# Designing a minibinder against ComK

The target is competence protein ComK from Bacillus aquiflavi, possibly a single domain of it: MVVKENYLISTSTMGLKEALHPEYETIIYDQKGTYYSKKKAVDLLNEACILKDGADYSGKVKAIRTVLEYTKKTPLIISLQESIYTFPTKSPDHFDCRWVFPQHIYKYDDKNGKNRVIFNNGEQFDINCSPYTFRKQWYRSSHCIIYYSKPSKIQIVVKE

The starting design is a minibinder of 87 residues: QKLKPDDPTLRIVLHKSLLGGYETIRASIYLIKDNNVRPLSSFDADDLDELFALFKPEDYDDGDFEEILAAALFAIQEFKQFLKKKQ

In silico complex, binder last:
């Protein structure tokens, strides 16, 4: 068990999950390893929003709700400049709400009784919402990051 | 081509990928702005197909997002057919 007292969400953060532990609130899935934190997932998210973008969690959620009308399980952009964004699997006030960072998703596997994300580094992350809800949240979060990126052109490139 | 546009450009790169036995065609999406290339998202082709099968964007204010993902899906289908002809 690796404990991080001052973990800051970054471009390497892939997922947040409930720890269900007497001393720790959150399991952090990071590209470099799996960590435990005494902070709740929402507190980790809030600290990152403030430090990376200067606006707190509540303000960022309100902005998305106002602009894109995603009023429940609202996706969160932590840093537009670094493309750090995430979505919850359940209402954020639930003890078992998990957060997935879509830029790290290699594949979503919901076949043969499975319900899990495979991240780009090969780690697996169990999903605790319906496949429909997961895909809806994935779609919504992808919309959020693209909307705020304000592209004016689309370019398609094929690599062999 | 080597494009370095002043306007923000969404670059969708189609490529084959393999991880743990999962060989797929992927659409990797980047934002190109001010000589900066930033990854935004990436989709396995089957995941993208499923997202589009389940969700139609509200026509209300953002058809641009739907057009971007539809362009990616169409390009993936053309790339799959191209690879099939080379076999």
């Amino acid at each position: 068990m690796v404990v991080k007292e001052n973990y800051l969400i970054s471009t390497s953060t892939m997922g947040l999950k409930e720890a269900l532990h007497p001393e720790y609130e959150t399991i952090i899935y990071d590209q470099k390893g799996t960590y435990y934190s005494k902070k709740k997932a929402v507190d980790l998210l809030n600290e990152a929003c403030i430090l990376k973008d200067g606006a707190d969690y509540s303000g960022k959620v309100k902005a998305i709700r106002t602009v894109l009308e995603y009023t429940k399980k609202t996706p969160l952009i932590i840093s537009l400049q670094e493309s750090i964004y995430t979505f919850p699997t359940k209402s954020p006030d639930h003890f078992d709400c998990r957060w997935v960072f879509p830029q790290h998703i290699y594949k979503y596997d919901d076949k043969n009784g499975k319900n899990r994300v495979i991240f780009n580094n090969g780690e697996q992350f169990d999903i605790n919402c319906s496949p429909y809800t997961f895909r809806k949240q994935w779609y919504r979060s992808s919309h959020c990051i693209i909307y705020y990126s304000k592209p004016s052109k689309i370019q398609i490139v094929v690599k062999e | 081509q080597k494009l370095k546009p002043d306007d923000p450009t969404l670059r969708i790169v189609l490529h084959k990928s393999l991880l743990g036995g999962y060989e797929t065609i992927r659409a990797s999406i980047y934002l190109i702005k001010d000589n900066n290339v930033r990854p935004l998202s990436s989709f396995d082709a089957d995941d993208l197909d499923e997202l589009f099968a389940l969700f139609k964007p509200e026509d209300y204010d953002d058809g641009d997002f739907e057009e971007i993902l539809a362009a990616a899906l169409f390009a993936i289908q053309e790339f799959k057919q191209f690879l099939k002809k080379k076999q």

The site combines a ComK strand, Lys153 to Lys159, with a helical face running from Trp138 to Ser149 and a patch around ComK Ser83 and Tyr85. The binder's first strand pairs with the ComK strand, while its other strands and two helices meet the surrounding surface. All structures and binding effects described here are model predictions, not experimental results.

Each mutant carries one edit to the binder and is compared with the working design, the best found up to that point.

## The paired strand and the helical face

Leu10 to Trp, in the binder's first strand, ranks far lower. Leu10 rests against ComK Pro151, and its backbone hydrogen-bonds with ComK Lys153 and Gln155. The mutant yields no reliable bound structure, so its contacts cannot be read. The indole ring is probably too bulky for this end of the strand pairing.

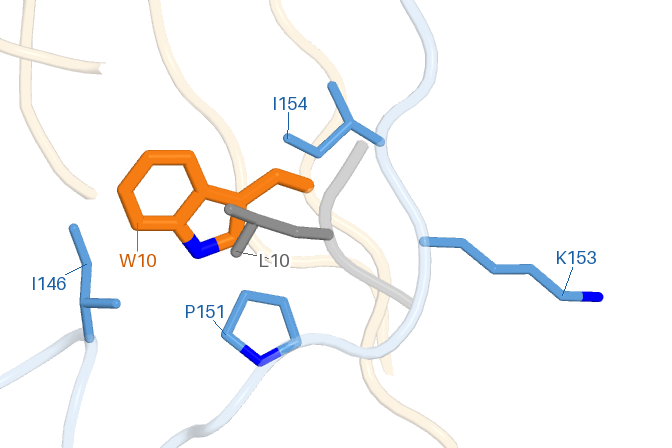
Leu10 to Trp near ComK Ile146, Pro151, Lys153 and Ile154, with the old side chain gray, the new one orange and target residues blue. Each close-up shows one of several predicted models, with close polar atoms joined by dashes; only those that persist from model to model count as bonds in the text.

With Phe43 to Tyr, in the third strand, computed binding goes down. Both rings lie against ComK Trp138, so the contacts do not explain the loss. The added hydroxyl may be costly to bury.

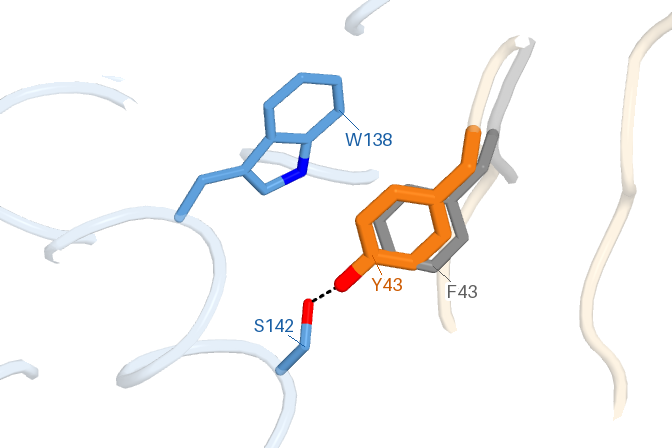
Phe43 to Tyr beside ComK Trp138 and Ser142.

Leu51 to Glu, in the first helix, is predicted to diminish binding sharply. Leucine packs against ComK Tyr139, whereas glutamate only grazes that ring and ComK Arg135. Small gains elsewhere do not compensate, which suggests that the aromatic surface needs a nonpolar partner here.

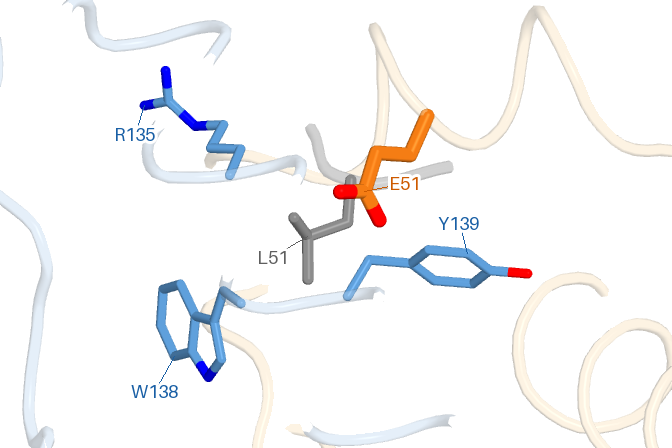
Leu51 to Glu with ComK Arg135, Trp138 and Tyr139.

Val13 to Trp, in the first strand, leaves the ranking essentially unchanged and is not kept. Valine touches ComK Lys159, and tryptophan reaches ComK Val157 as well. There seems to be room for a large ring, but the extra contact brings no clear benefit.

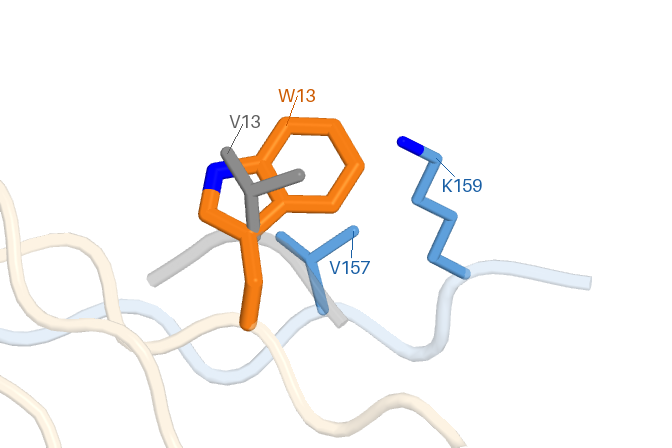
Val13 to Trp alongside ComK Val157 and Lys159.

Phe65 to Gln, in the second helix, ranks lower. Neither side chain makes lasting contact with ComK, so the interface offers no explanation. The phenylalanine may help hold the binder's own fold together.

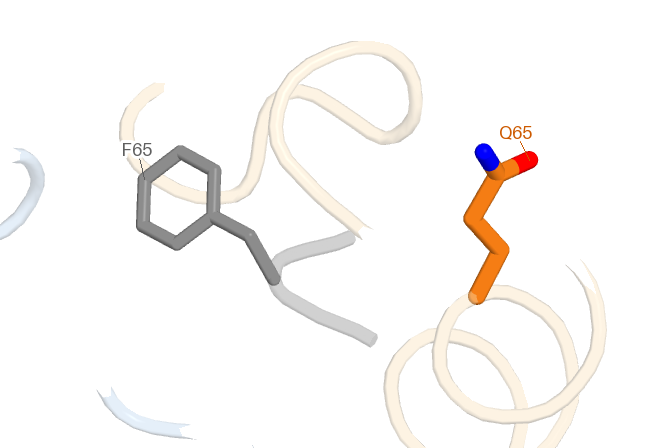
Phe65 to Gln, with the old binder laid onto the new pose and no target residue close enough to draw.

The Ile12 to Met mutant is predicted to bind more weakly. Both residues, in the middle of the first strand, form backbone hydrogen bonds with ComK Gln155 and Val157 and pack against ComK Ile156. With these contacts unchanged, one possible cause is that branched isoleucine favors a strand conformation more than flexible methionine does.

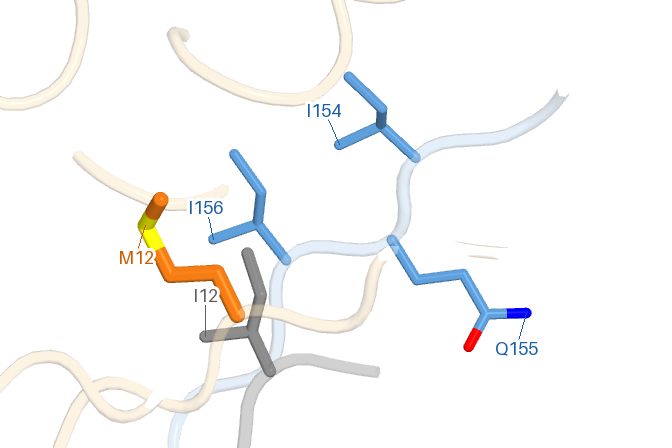
Ile12 to Met next to ComK Ile154, Gln155 and Ile156.

## The third strand

Leu40 to Asp ranks much lower. Leu40 lies against ComK Ile145 and makes a backbone hydrogen bond to ComK Tyr85, while the aspartate mutant cannot be placed on the target with confidence. Burying a short, charged side chain against isoleucine would be expensive, and that is the likely problem.

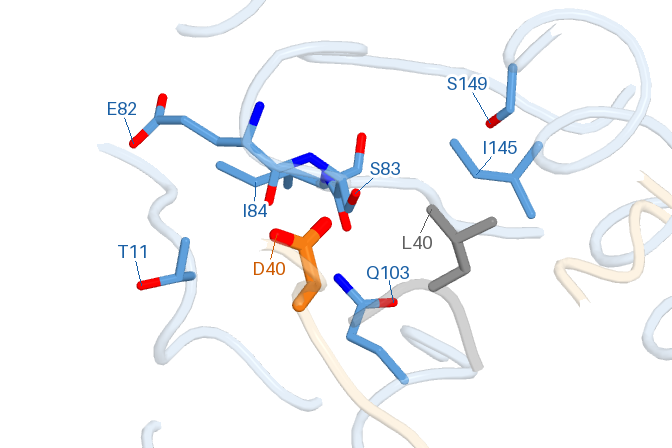
Leu40 to Asp, laid onto the earlier design's pose, among ComK residues including Ser83, Ile84, Gln103 and Ile145.

Arg38 to Glu is predicted to diminish binding. Arginine hydrogen-bonds to the backbone of ComK Leu80 and Gln81, and both bonds to and packs against ComK Ser83. Glutamate keeps no steady hold on the target, and binder Pro8 also loses backbone bonds to ComK Ser152 and Lys153. A shorter, acidic side chain presumably cannot replace arginine as a donor to backbone carbonyls.

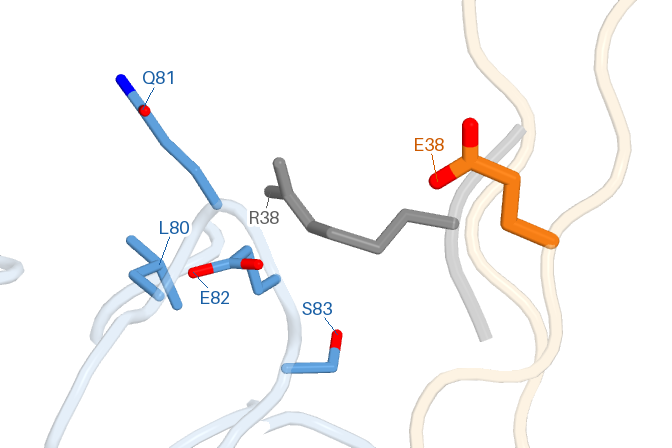
Arg38 to Glu by ComK Leu80, Gln81, Glu82 and Ser83.

## The second helix and the strand beside it

Phe79 to Thr, in the second helix, is predicted to boost binding, and this mutant becomes the working design. Threonine packs against ComK Val158, as phenylalanine did, but other contacts change. Binder His15 now meets ComK Lys159, binder Ser41 hydrogen-bonds to ComK Trp138, and binder Tyr60 touches ComK Tyr147. Meanwhile binder Pro8 loses backbone bonds, and binder Leu14 leaves ComK Ile156. The smaller side chain may let the binder settle more favorably across the site.

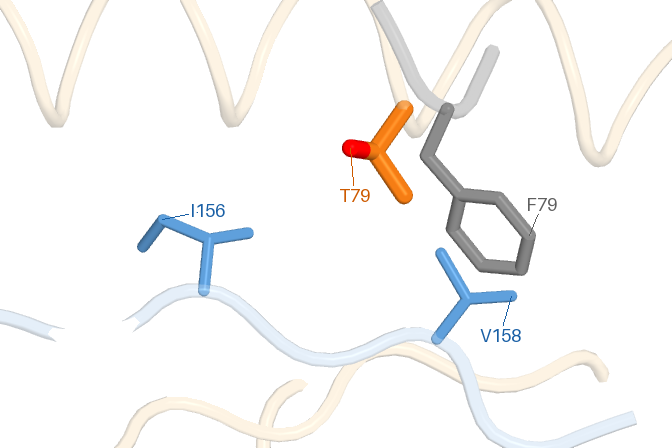
Phe79 to Thr near ComK Ile156 and Val158, with the old binder laid onto the new pose.

Computed binding goes down steeply with His15 to Pro, in the first strand. Histidine packs against ComK Lys159, but proline only brushes that residue and ComK Val158. The binder shifts, and its third strand loses hydrogen bonds to ComK Tyr85, Gln103 and Trp138. Proline's constrained backbone probably distorts the strand, with effects that spread across the interface.

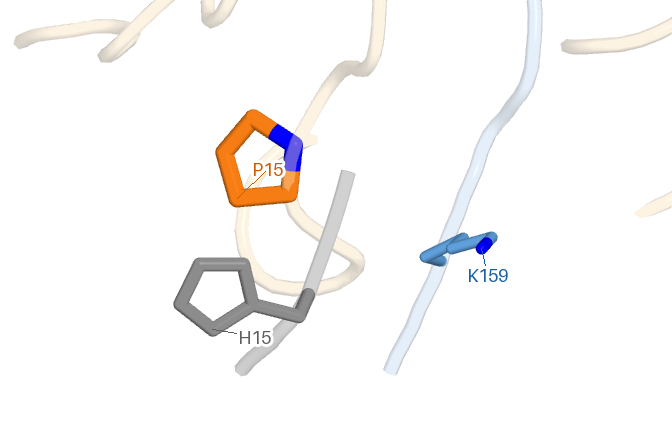
His15 to Pro beside ComK Lys159.

The Leu69 to Phe mutant is predicted to bind more tightly and takes over as the working design, with Thr79 retained. From the second helix, leucine scarcely reaches ComK Ile154, whereas phenylalanine packs against it. Neighboring binder Ile68 also gains contact with ComK Ser152. The larger ring appears to fill spare space beside a hydrophobic target residue.

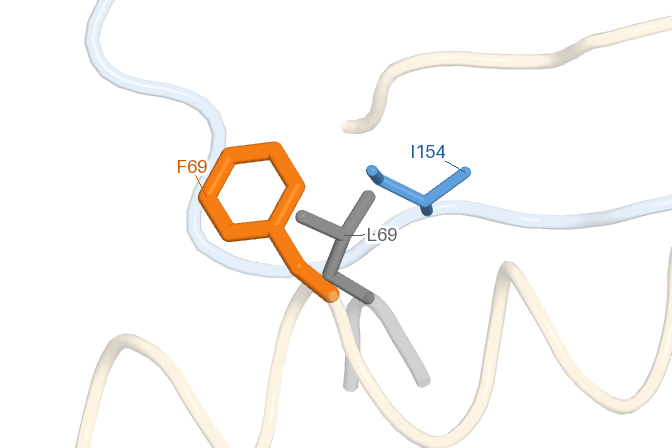
Leu69 to Phe next to ComK Ile154.

Ile68 to Pro, one position earlier in that helix, ranks lower. Isoleucine sits against ComK Ser152 and Ile154, while proline keeps only a faint touch on the latter. Binder Leu54 also loses contact with ComK Arg140. Proline offers less packing surface and lacks the amide hydrogen used in helical bonding, and either could contribute.

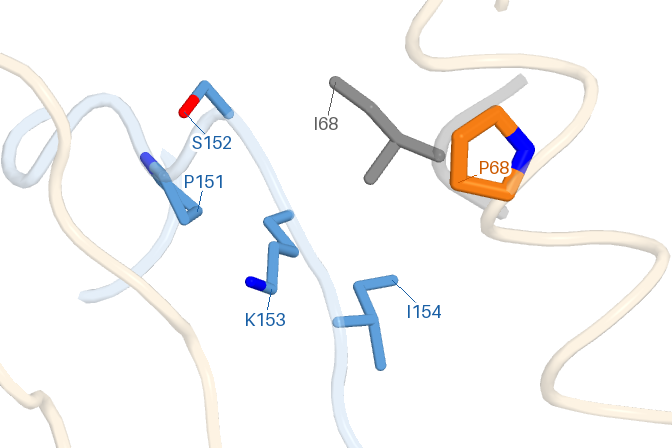
Ile68 to Pro with ComK Pro151, Ser152, Lys153 and Ile154.

His15 to Pro, now made in the design carrying Phe69, again ranks far lower. Packing against ComK Lys159 dwindles, the binder moves, and its hydrogen bonds to ComK Tyr85 and Trp138 disappear. A new salt bridge from binder Asp7 to ComK Lys153 does not offset this. The repeat supports the idea that proline itself suits this strand poorly.

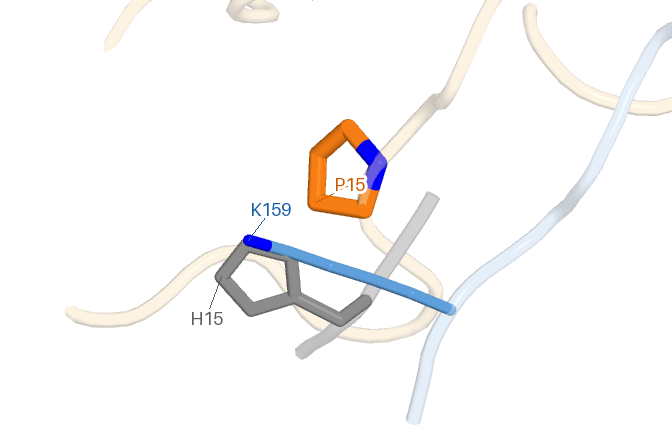
His15 to Pro in the Phe69 design, beside ComK Lys159.

Leu14 to Glu, also in the first strand, is predicted to weaken binding greatly. Glutamate preserves leucine's backbone hydrogen bonds with ComK Val157 and Lys159 and even adds contact with ComK Val158. However, binder His15 loses ComK Lys159, and binder Ser41 loses ComK Trp138. A carboxylate beside valine is probably a poor match, however closely it packs.

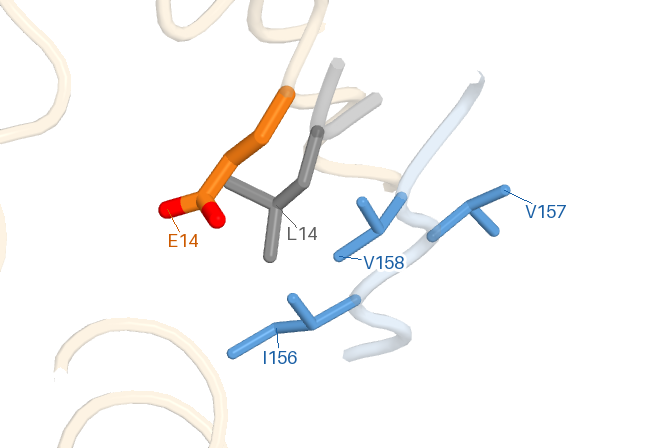
Leu14 to Glu along ComK Ile156, Val157 and Val158.

## The third strand and the second helix

With Ser41 to Val, in the third strand, computed binding goes down. The serine hydrogen-bonds to ComK Trp138 and Ser142, while valine can only pack against the tryptophan. Binder Leu51 also loses contact with ComK Tyr139. Although the neighborhood is largely aromatic, this spot seems to call for a small polar group.

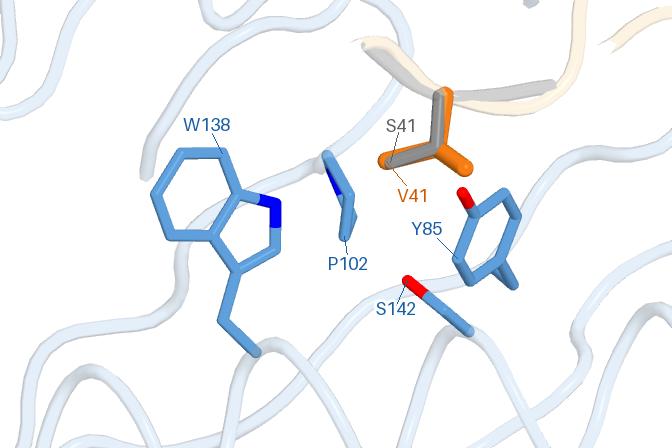
Ser41 to Val among ComK Tyr85, Pro102, Trp138 and Ser142.

Glu67 to Asp, in the second helix, ranks far lower despite preserving the charge. Neither residue holds a steady contact with ComK. Elsewhere, binder Phe69 gains ComK Ser142 and His143, while binder Ile12, Ser41 and Phe43 lose contacts. Aspartate favors helices less than glutamate does, which might explain the rearrangement, though the size of the loss remains unclear.

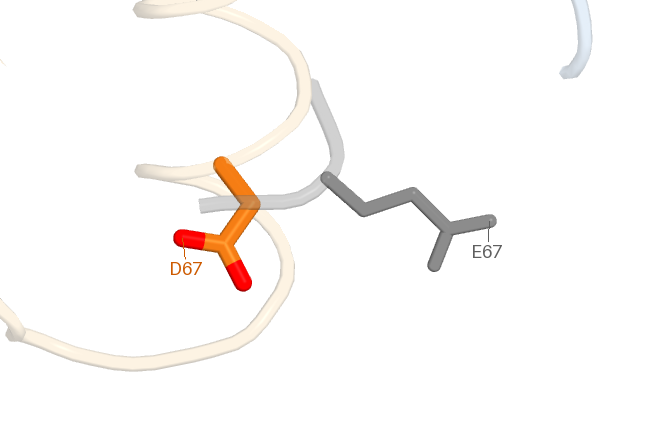
Glu67 to Asp, with the old binder laid onto the new pose and no target residue within drawing range.

Ala71 to Gln, in the same helix, is predicted to bind more weakly. This position also has no lasting target contact before or after the edit. The bond from binder Ser41 to ComK Trp138 disappears, as does the packing of binder Leu54 against ComK Arg140. Any effect is likely indirect, perhaps through crowding within the binder.

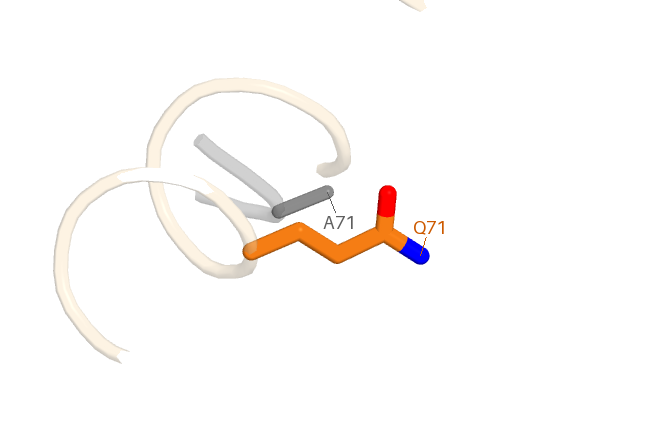
Ala71 to Gln, with the old binder laid onto the new pose and no target residue near enough to show.

## The whole interface

The best design overall carries Phe79 to Thr and Leu69 to Phe. It ranks higher than the starting design, and its interface is predicted with confidence.

Its sequence is: QKLKPDDPTLRIVLHKSLLGGYETIRASIYLIKDNNVRPLSSFDADDLDELFALFKPEDYDDGDFEEIFAAALFAIQETKQFLKKKQ

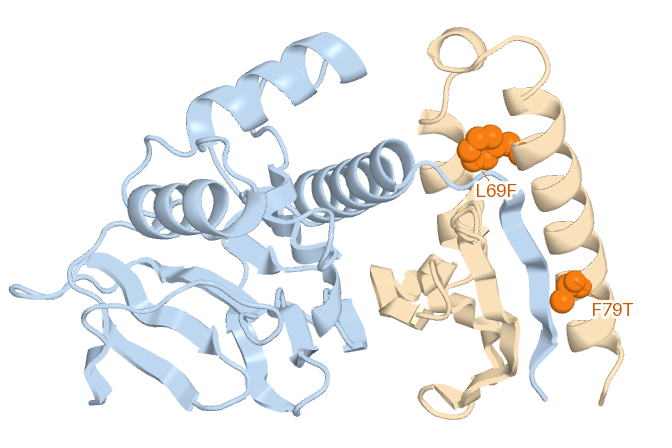
The final complex, with ComK pale blue, the binder pale orange and the side chains that differ from the start as orange spheres.

The predictions favor an unbroken strand pairing between binder residues 10 to 14 and ComK Lys153 to Lys159. Leucine at binder positions 10 and 14 and isoleucine at 12 suit it, while position 13 tolerates bulk without benefit. The second helix covers the hydrophobic side of the ComK strand, with binder Ile68 and Phe69 on ComK Ile154 and the compact binder Thr79 on ComK Val158.

On the helical face, the modelled interface favors nonpolar partners: binder Leu40 for ComK Ile145, Phe43 for ComK Trp138 and Leu51 for ComK Tyr139. Polar groups belong where they can form hydrogen bonds, as binder Ser41 does with ComK Trp138 and Ser142, and binder Arg38 with the backbone of ComK Gln81.

The predictions argue against acidic side chains at binder positions 14, 38, 40 and 51, tryptophan at 10, and proline at 15 or 68. They also favor keeping binder Phe65, Glu67 and Ala71, which make no steady contact with ComK but may support the helix that does.